The target is a Rap1a immunity protein domain-containing protein from an unclassified Mesorhizobium.

Target sequence: MKYIIAVAVVLVSSQASKAAEGTQLLGACRELVGGLHSNNQTKDGINVPNTFTSGLCMGSMEMLQALSQLRFQGESRPALALCVPTEVRTTQYARIVVKYLDAHPEELHQDGSYLAYMALNSAFPCKEAQSAK

Starting antibody Fv, numbered sequentially along each chain: VH: DVQLQESGPSLVKPSQTLSLTCSVTGDSISSRIWSWIRKFPGNRLEYMGFVNKRGRAYYNPSLKSRISITRDTSKNQYYLDLNSVTTEDTATYYCANFYLSYWGQGTLVTVSA VL: DIVLTQSPATLSVTPGNSVSLSCRASQSIDENLHWYQQKSHESPRLLIKYAQFLESGIPSRFSGSGSGTDFTLSINSVETEDFGMYFCQQDYGLLDTFGGGTKLEIK

Backbone model:
């Protein structure tokens, strides 16, 4: 169990040192959310732009969503302290990230993955394990 | 837990500057984004602006020429200054975090001659 | 500015009955819509964030739904402590705006 967390943390840290900066992530996620339009959204799905840049944002948000579901064996708390509800769509992840980055232009030189993590934690804090069940 | 408390004068004369203080306990003000909101008579709420973690302020465009939001990290306080007030600035003023999940109790400021 | 229009302005209900409050946005705001309760002499209290997600400590009789321009706050089996003002708020961009409120009062 501890090995899985240590490996995940190390991989994320290594990727963070080489990963896209906040400026690049903001640009990618702005493109994704800018292509979202409620008049263009259908009940069957969301129409996302078909570009590499939008794909970068969507892939990053999907990774964070997957990481939010990691648990130590036998534990119900998120292993990486990422408490976004499972019903939150990855396009909403992108909206949350864009708002956070727009409020922090002085931090955009930092790692984009770190900033996205901070954005999601700020929007959905891990409160003291208060169950919503 | 994070707690916020507004303080300042309850009465301000027209053309003067309205100055309020928000005192924050339970967290460092440099760790979050902090907001000012006001509620007019008649239950209309207006978002006034925020100060980010680095001390840069962002303002509602309708107030931009008159508003200043600043902070003092050593006192764990942030401030609202609203210049050239009129009776239309009479409202209950609230401090809050960026996500509007923590609110102060609010302070009524009346602008009257 | 994104205008949020709440209806009805006043809603009278007998405790034990269920109600729905409406908030309509002047443009699509995706799911960036939040609901607040404000009782007399109190500060606003966050109930629902991002259209549907219940804030910690809020009773499960509160629920939210909607996306885009049309949003609903529902209260199942209204209790006497639920009477007061209800506001919607959007944070789609950096300039937050609020609805005009719905007063929930005893019938």
């Amino acid at each position: 169990m501890k090995y899985i967390i240590a490996v995940a943390v190390v991989l994320v840290s290594s990727q963070a040192s080489k990963a896209a900066e906040g400026t690049q992530l903001l640009g990618a996620c702005r493109e994704l959310v800018g292509g979202l339009h409620s008049n263009n959204q259908t009940k069957d799905g969301i129409n996302v732009p078909n570009t590499f840049t939008s794909g970068l944002c969507m892939g990053s948000m999907e990774m964070l969503q997957a990481l939010s579901q990691l648990r130590f064996q036998g534990e119900s708390r998120p292993a990486l302290a990422l408490c976004v509800p499972t019903e939150v769509r990855t396009t909403q992840y992108a909206r949350i990230v864009v708002k956070y980055l727009d409020a922090h232009p002085e931090e955009l030189h930092q790692d984009g993955s770190y900033l996205a993590y901070m954005a999601l934690n700020s929007a959905f804090p891990c409160k003291e394990a208060q169950s919503a069940k | 837990d994070v707690q916020l408390q507004e303080s300042g004068p309850s009465l301000v004369k027209p053309s003067q500057t309205l100055s309020l203080t928000c005192s924050v306990t339970g967290d460092s003000i440099s760790s979050r984004i902090w907001s000012w909101i006001r509620k007019f008579p008649g239950n209309r709420l207006e978002y006034m602006g925020f100060v980010n973690k680095r001390g840069r302020a962002y303002y509602n465009p309708s107030l931009k020429s008159r508003i200043s939001i600043t902070r003092d990290t050593s006192k764990n306080q942030y401030y609202l200054d609203l210049n050239s007030v009129t009776t239309e600035d009479t409202a209950t003023y609230y401090c809050a975090n960026f996500y509007l999940s923590y609110w102060g109790q609010g302070t009524l400021v009346t602008v009257s001659a | 500015d994104i205008v949020l229009t709440q209806s009805p302005a006043t809603l009278s209900v007998t405790p034990g009955n269920s109600v729905s409050l409406s908030c309509r946005a002047s443009q699509s705001i995706d799911e960036n819509l939040h609901w607040y309760q404000q009782k007399s002499h109190e500060s606003p209290r966050l109930l629902i964030k991002y259209a549907q997600f219940l804030e910690s400590g809020i009773p499960s009789r509160f629920s939210g739904s909607g996306s885009g321009t049309d949003f609903t706050l529902s209260i199942n089996s209204v209790e006497t402590e639920d009477f007061g003002m209800y506001f919607c708020q959007q944070d789609y961009g950096l300039l937050d705006t609020f609805g005009g409120g719905t007063k929930l009062e005893i019938k």

All structures and binding effects here are computed by a model, not measured.

Step 1 makes two mutations, K to Y at VH position 53 and E to Y at VL position 31. VH K53 hydrogen-bonds to target Y100 and rests against H104, while VL E31 forms a salt bridge with target R89. Is this pair predicted to gain affinity?

Result: No, predicted affinity falls sharply, and the starting design remains the baseline. The model cannot place the variant reliably on the target. Losing the salt bridge or adding ring bulk could be responsible, but the mutations are not tested separately.

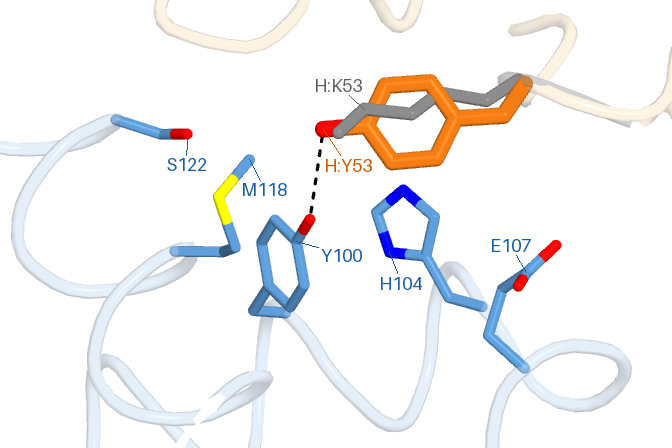
K to Y at VH position 53 near target Y100, H104 and E107, with the old side chain gray, the new one orange and target residues blue. The close-ups each come from a single predicted structure, whose polar contacts are dashed; the text follows the consensus of the predictions, so the two can differ.

Step 2 changes F to Y at VH position 98 and Y to S at VH position 99. In CDR-H3, F98 packs against target K99 and A103, and Y99 against target S122 and A123. If built, would this variant be expected to beat the baseline?

Result: Probably not; it would fall far short, so it is dropped. No dependable binding pose emerges. Serine may give up too much packing surface, or the added hydroxyl at 98 may fit poorly.

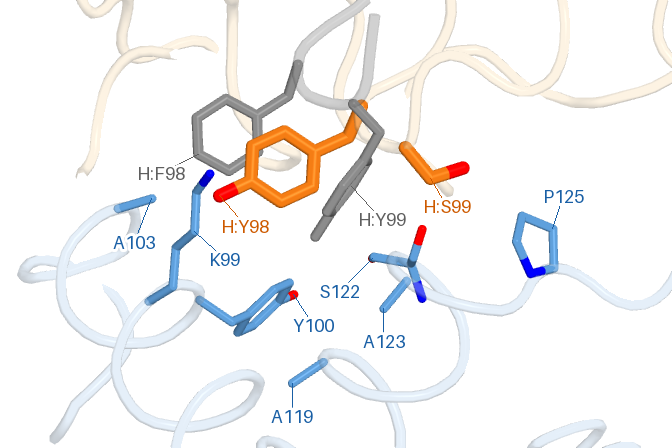
F to Y at VH position 98 and Y to S at VH position 99, with target K99, A103, S122 and A123.

Step 3 combines I to A at VH position 33 with K to Y at VH position 53. Both original side chains touch target H104, and the lysine also bonds to Y100. How does this change predicted binding?

Result: It erodes binding badly, and the baseline stays. The pose is again uncertain. Tyrosine at 53 is shared with step 1, which makes it a suspect, though trimming the isoleucine could also cost packing.

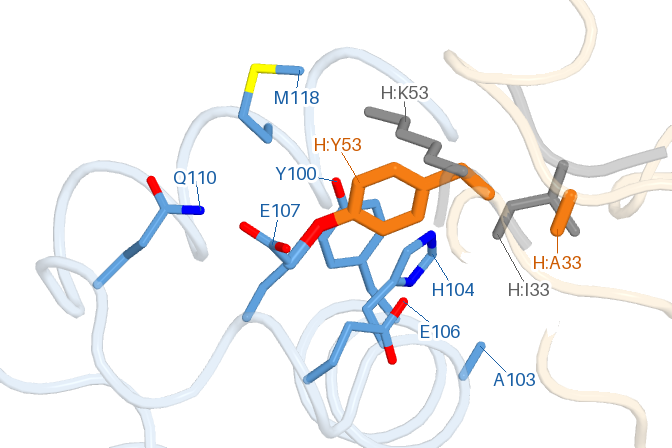
I to A at VH position 33 and K to Y at VH position 53, with target Y100, A103 and H104.

Step 4 tries N to Y at VH position 52 and Y to M at VL position 50. VH N52 hydrogen-bonds to target E106 and the backbone of A103. VL Y50 lies against target Q92, I96, A123 and F124. Good or bad for predicted binding?

Result: Very bad, and neither mutation is kept. With no trustworthy pose, the cause is open. Tyrosine probably cannot reproduce asparagine's short-reach bonds, and methionine lacks a flat ring to cover that largely hydrophobic patch.

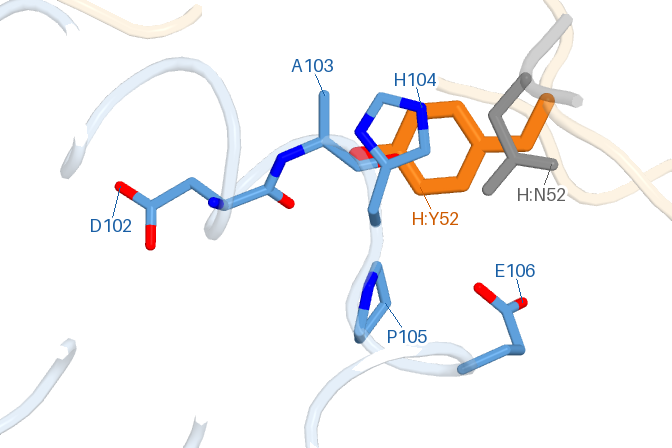
N to Y at VH position 52, overlaid on the baseline pose beside target A103, P105 and E106.

Step 5 is a single mutation, D to H at VL position 96. This CDR-L3 aspartate makes a salt bridge with target K99. Does the model call it a gain in affinity?

Result: No, it predicts a large loss and finds no convincing pose, so the aspartate stays. Here the blame falls on one position. Histidine is bulkier and has no negative charge, which suggests that pairing with target K99 anchors the interface.

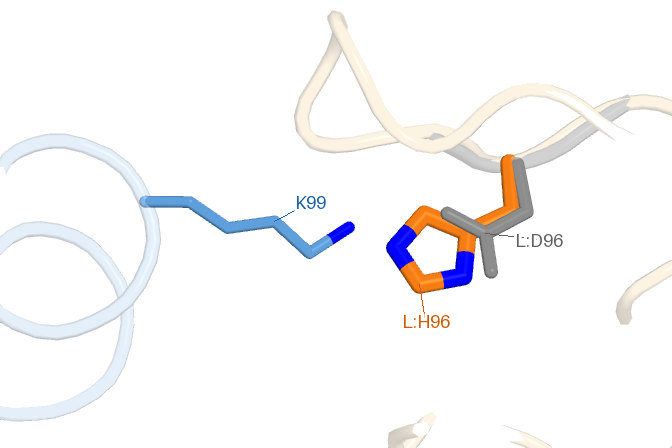
D to H at VL position 96, overlaid on the baseline pose beside target K99.

Step 6 changes K to H at VL position 49 and Y to V at VL position 50. K49, a framework residue, bonds to the backbone of target A123 and touches F124. Y50 covers both, along with Q92 and I96. Would this variant be expected to outbind the baseline?

Result: Probably not; it would trail by a wide margin and is discarded. The model settles on no clear pose. As in step 4, losing the ring at VL 50 is a plausible cause, but the other mutation may matter too.

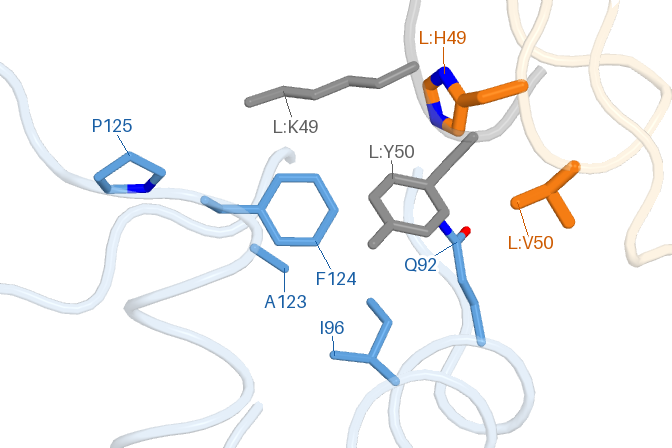
K to H at VL position 49 and Y to V at VL position 50, with target I96, A123 and F124.

Step 7 swaps N to S at VL position 32, where the asparagine hydrogen-bonds to target Q92. What does that do to modelled binding?

Result: It boosts binding, and the variant becomes the baseline. Serine still bonds to Q92, and the backbone of neighbouring VL E31 now does too. The smaller side chain likely lets CDR-L1 settle closer to the glutamine.

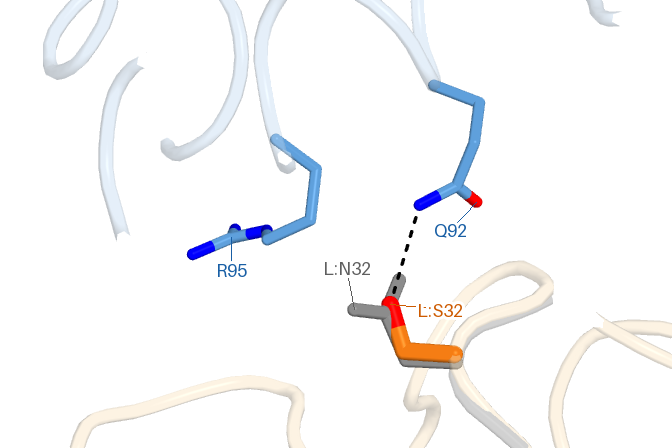
N to S at VL position 32, with target Q92 and R95.

Step 8 introduces Y to N at VH position 58 and K to N at VL position 49. VH Y58 initially touched target P105 but has no persistent contact in this baseline. VL K49 still engages target A123 and F124. Good or bad for binding, as computed?

Result: Very bad, so the baseline holds. The binding pose becomes uncertain. Asparagine may be too short to do the lysine's job, though VH Y58 could also support its own loop.

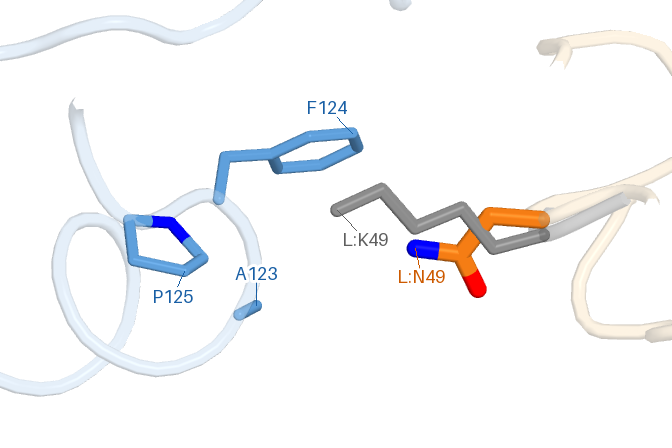
K to N at VL position 49, overlaid on the baseline pose beside target A123, F124 and P125.

Step 9 pairs R to Y at VH position 54 with S to L at VL position 28. VH R54 lies along target E106 and E107, forming a salt bridge with the latter. VL S28 only grazes target H37. Is a gain in affinity predicted?

Result: Yes, predicted affinity improves, and both mutations carry forward. VH Y54 packs against target H104, E106 and E107 and hydrogen-bonds to E107, while VH K53 takes over the salt bridge. VL L28 makes no lasting contact here. Broader packing with the charge pairing preserved is a likely reason, although the tyrosine is not tested alone.

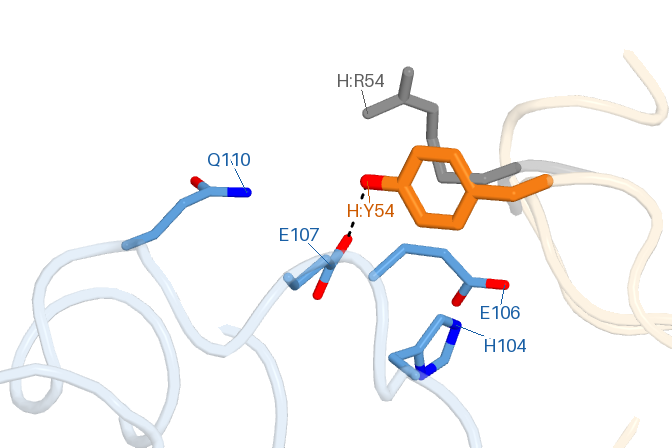
R to Y at VH position 54, with target H104, E106 and E107.

Step 10 changes G to N at VL position 93, where the glycine just brushes target K99. Would this variant be expected to bind better than the baseline?

Result: Probably not; they would be about even, so glycine stays. The asparagine only skims target R95 and K99. VL F53 gains packing with target F124 and VL L94 with K99, but VL Y92 loses its hydrogen bond to R95. These shifts may simply cancel.

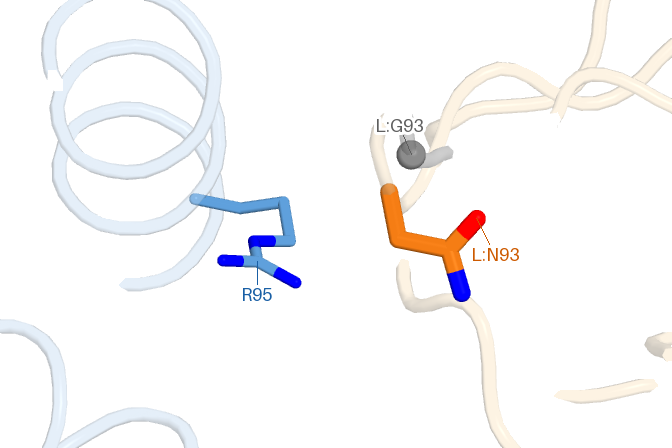
G to N at VL position 93, with target R95.

Step 11 makes K to S at VH position 53 and Y to N at VL position 92. VH K53 bonds to target Y100, touches H104 and pairs with E107. VL Y92 packs against target R95 and hydrogen-bonds to it. How does predicted binding respond?

Result: It strengthens, giving a new baseline. VH S53 trades the lysine's contacts for a hydrogen bond to target H104, and VL N92 keeps both kinds of contact with R95. VL D30 now packs against R95 and regains its salt bridge there, and VL L28 reaches target L36, though VL D91 loses a backbone bond to K99. Smaller side chains may allow a closer fit, but the credit cannot be divided.

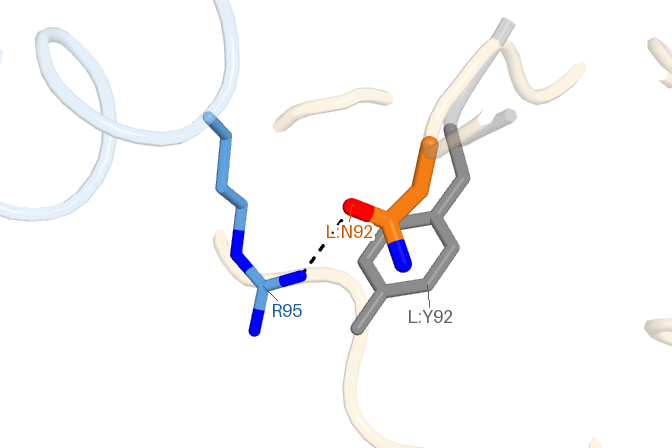
Y to N at VL position 92, with target R95.

Step 12 tries S to Q at VH position 53, replacing the serine that bonds to target H104. Good or bad for predicted binding?

Result: Very bad; no reliable pose is found, and serine is retained. Glutamine may be too long to make the same bond. Size cannot be the whole story, since lysine is tolerated, perhaps because it can reach target Y100 and offers a charge to E107.

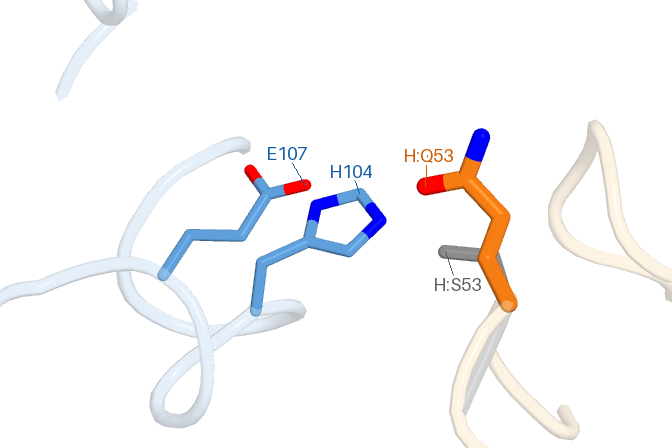
S to Q at VH position 53, overlaid on the baseline pose beside target H104 and E107.

Step 13 changes N to R at VH position 52 and Y to W at VH position 99. N52 bonds to target E106 and the A103 backbone, and Y99 rests on target S122 and A123. Do these mutations raise predicted affinity?

Result: No, they reduce it and are not kept. VH W99 adds packing with target K99 and a bond to S122. VH R52 keeps the A103 bond and touches P105, but loses E106. Nearby, VH S53 and Y54 both let go of target H104, and Y54 loses its bond to E107. Disturbing CDR-H2 seems to cost more than the new contacts repay.

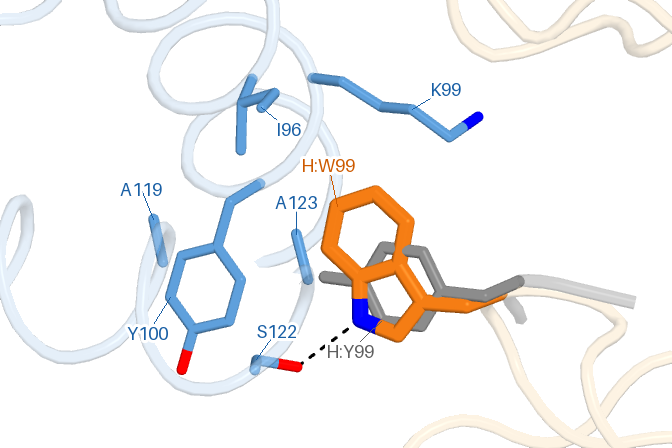
Y to W at VH position 99, with target K99, S122 and A123.

Step 14 combines F to L at VH position 98 with N to D at VL position 92. VH F98 sits against target K99 and A103, while VL N92 packs against and bonds to target R95. Would this variant be expected to beat the baseline?

Result: Probably not; it would fall short, so the baseline stands. VL D92 forms a salt bridge with R95, but VH L98 holds no consistent contact, and VH S53 and Y54 lose target H104. The lost packing probably outweighs the new charge pair, though the aspartate's own effect is unknown.

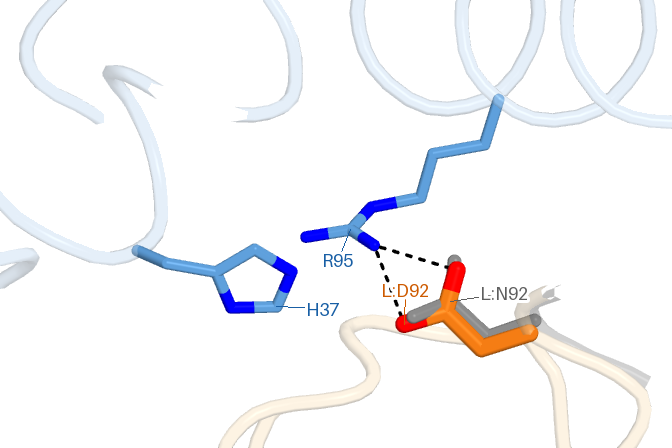
N to D at VL position 92, with target H37 and R95.

The best design comes from step 11. It carries VH S53 and Y54 with VL L28, S32 and N92, and is predicted to bind far better than the start, with a confidently modelled interface.

Final sequence: VH: DVQLQESGPSLVKPSQTLSLTCSVTGDSISSRIWSWIRKFPGNRLEYMGFVNSYGRAYYNPSLKSRISITRDTSKNQYYLDLNSVTTEDTATYYCANFYLSYWGQGTLVTVSA VL: DIVLTQSPATLSVTPGNSVSLSCRASQLIDESLHWYQQKSHESPRLLIKYAQFLESGIPSRFSGSGSGTDFTLSINSVETEDFGMYFCQQDNGLLDTFGGGTKLEIK

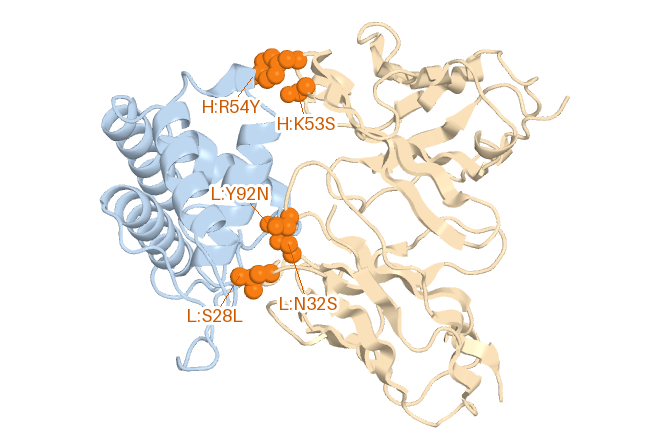
The final complex, with the target pale blue, the binder pale orange and side chains that differ from the start as orange spheres.

The predictions favor a binder that meets this target's basic residues with acids: VL D96 for K99 above all, with VL D30 for R95 and VL E31 for R89. They favor compact polar side chains at VL 32 facing target Q92, VL 92 facing R95, VH 52 facing A103 and E106, and VH 53 facing H104. At the target's acidic E106 and E107, the best design uses VH R56 for charge and VH Y54 for packing and hydrogen bonding.

Aromatic rings cover the more hydrophobic surfaces: VL Y50 on target I96, A123 and F124, VL F53 on P85 and V88, VH F98 on K99 and A103, and VH Y99 on S122 and A123. The clearest things to avoid are histidine at VL 96 and glutamine at VH 53. Paired mutations also argue, less firmly, against bulk at VH 52, tyrosine at VH 53, replacing VL K49, and removing the rings at VL 50, VH 98 or VH 99.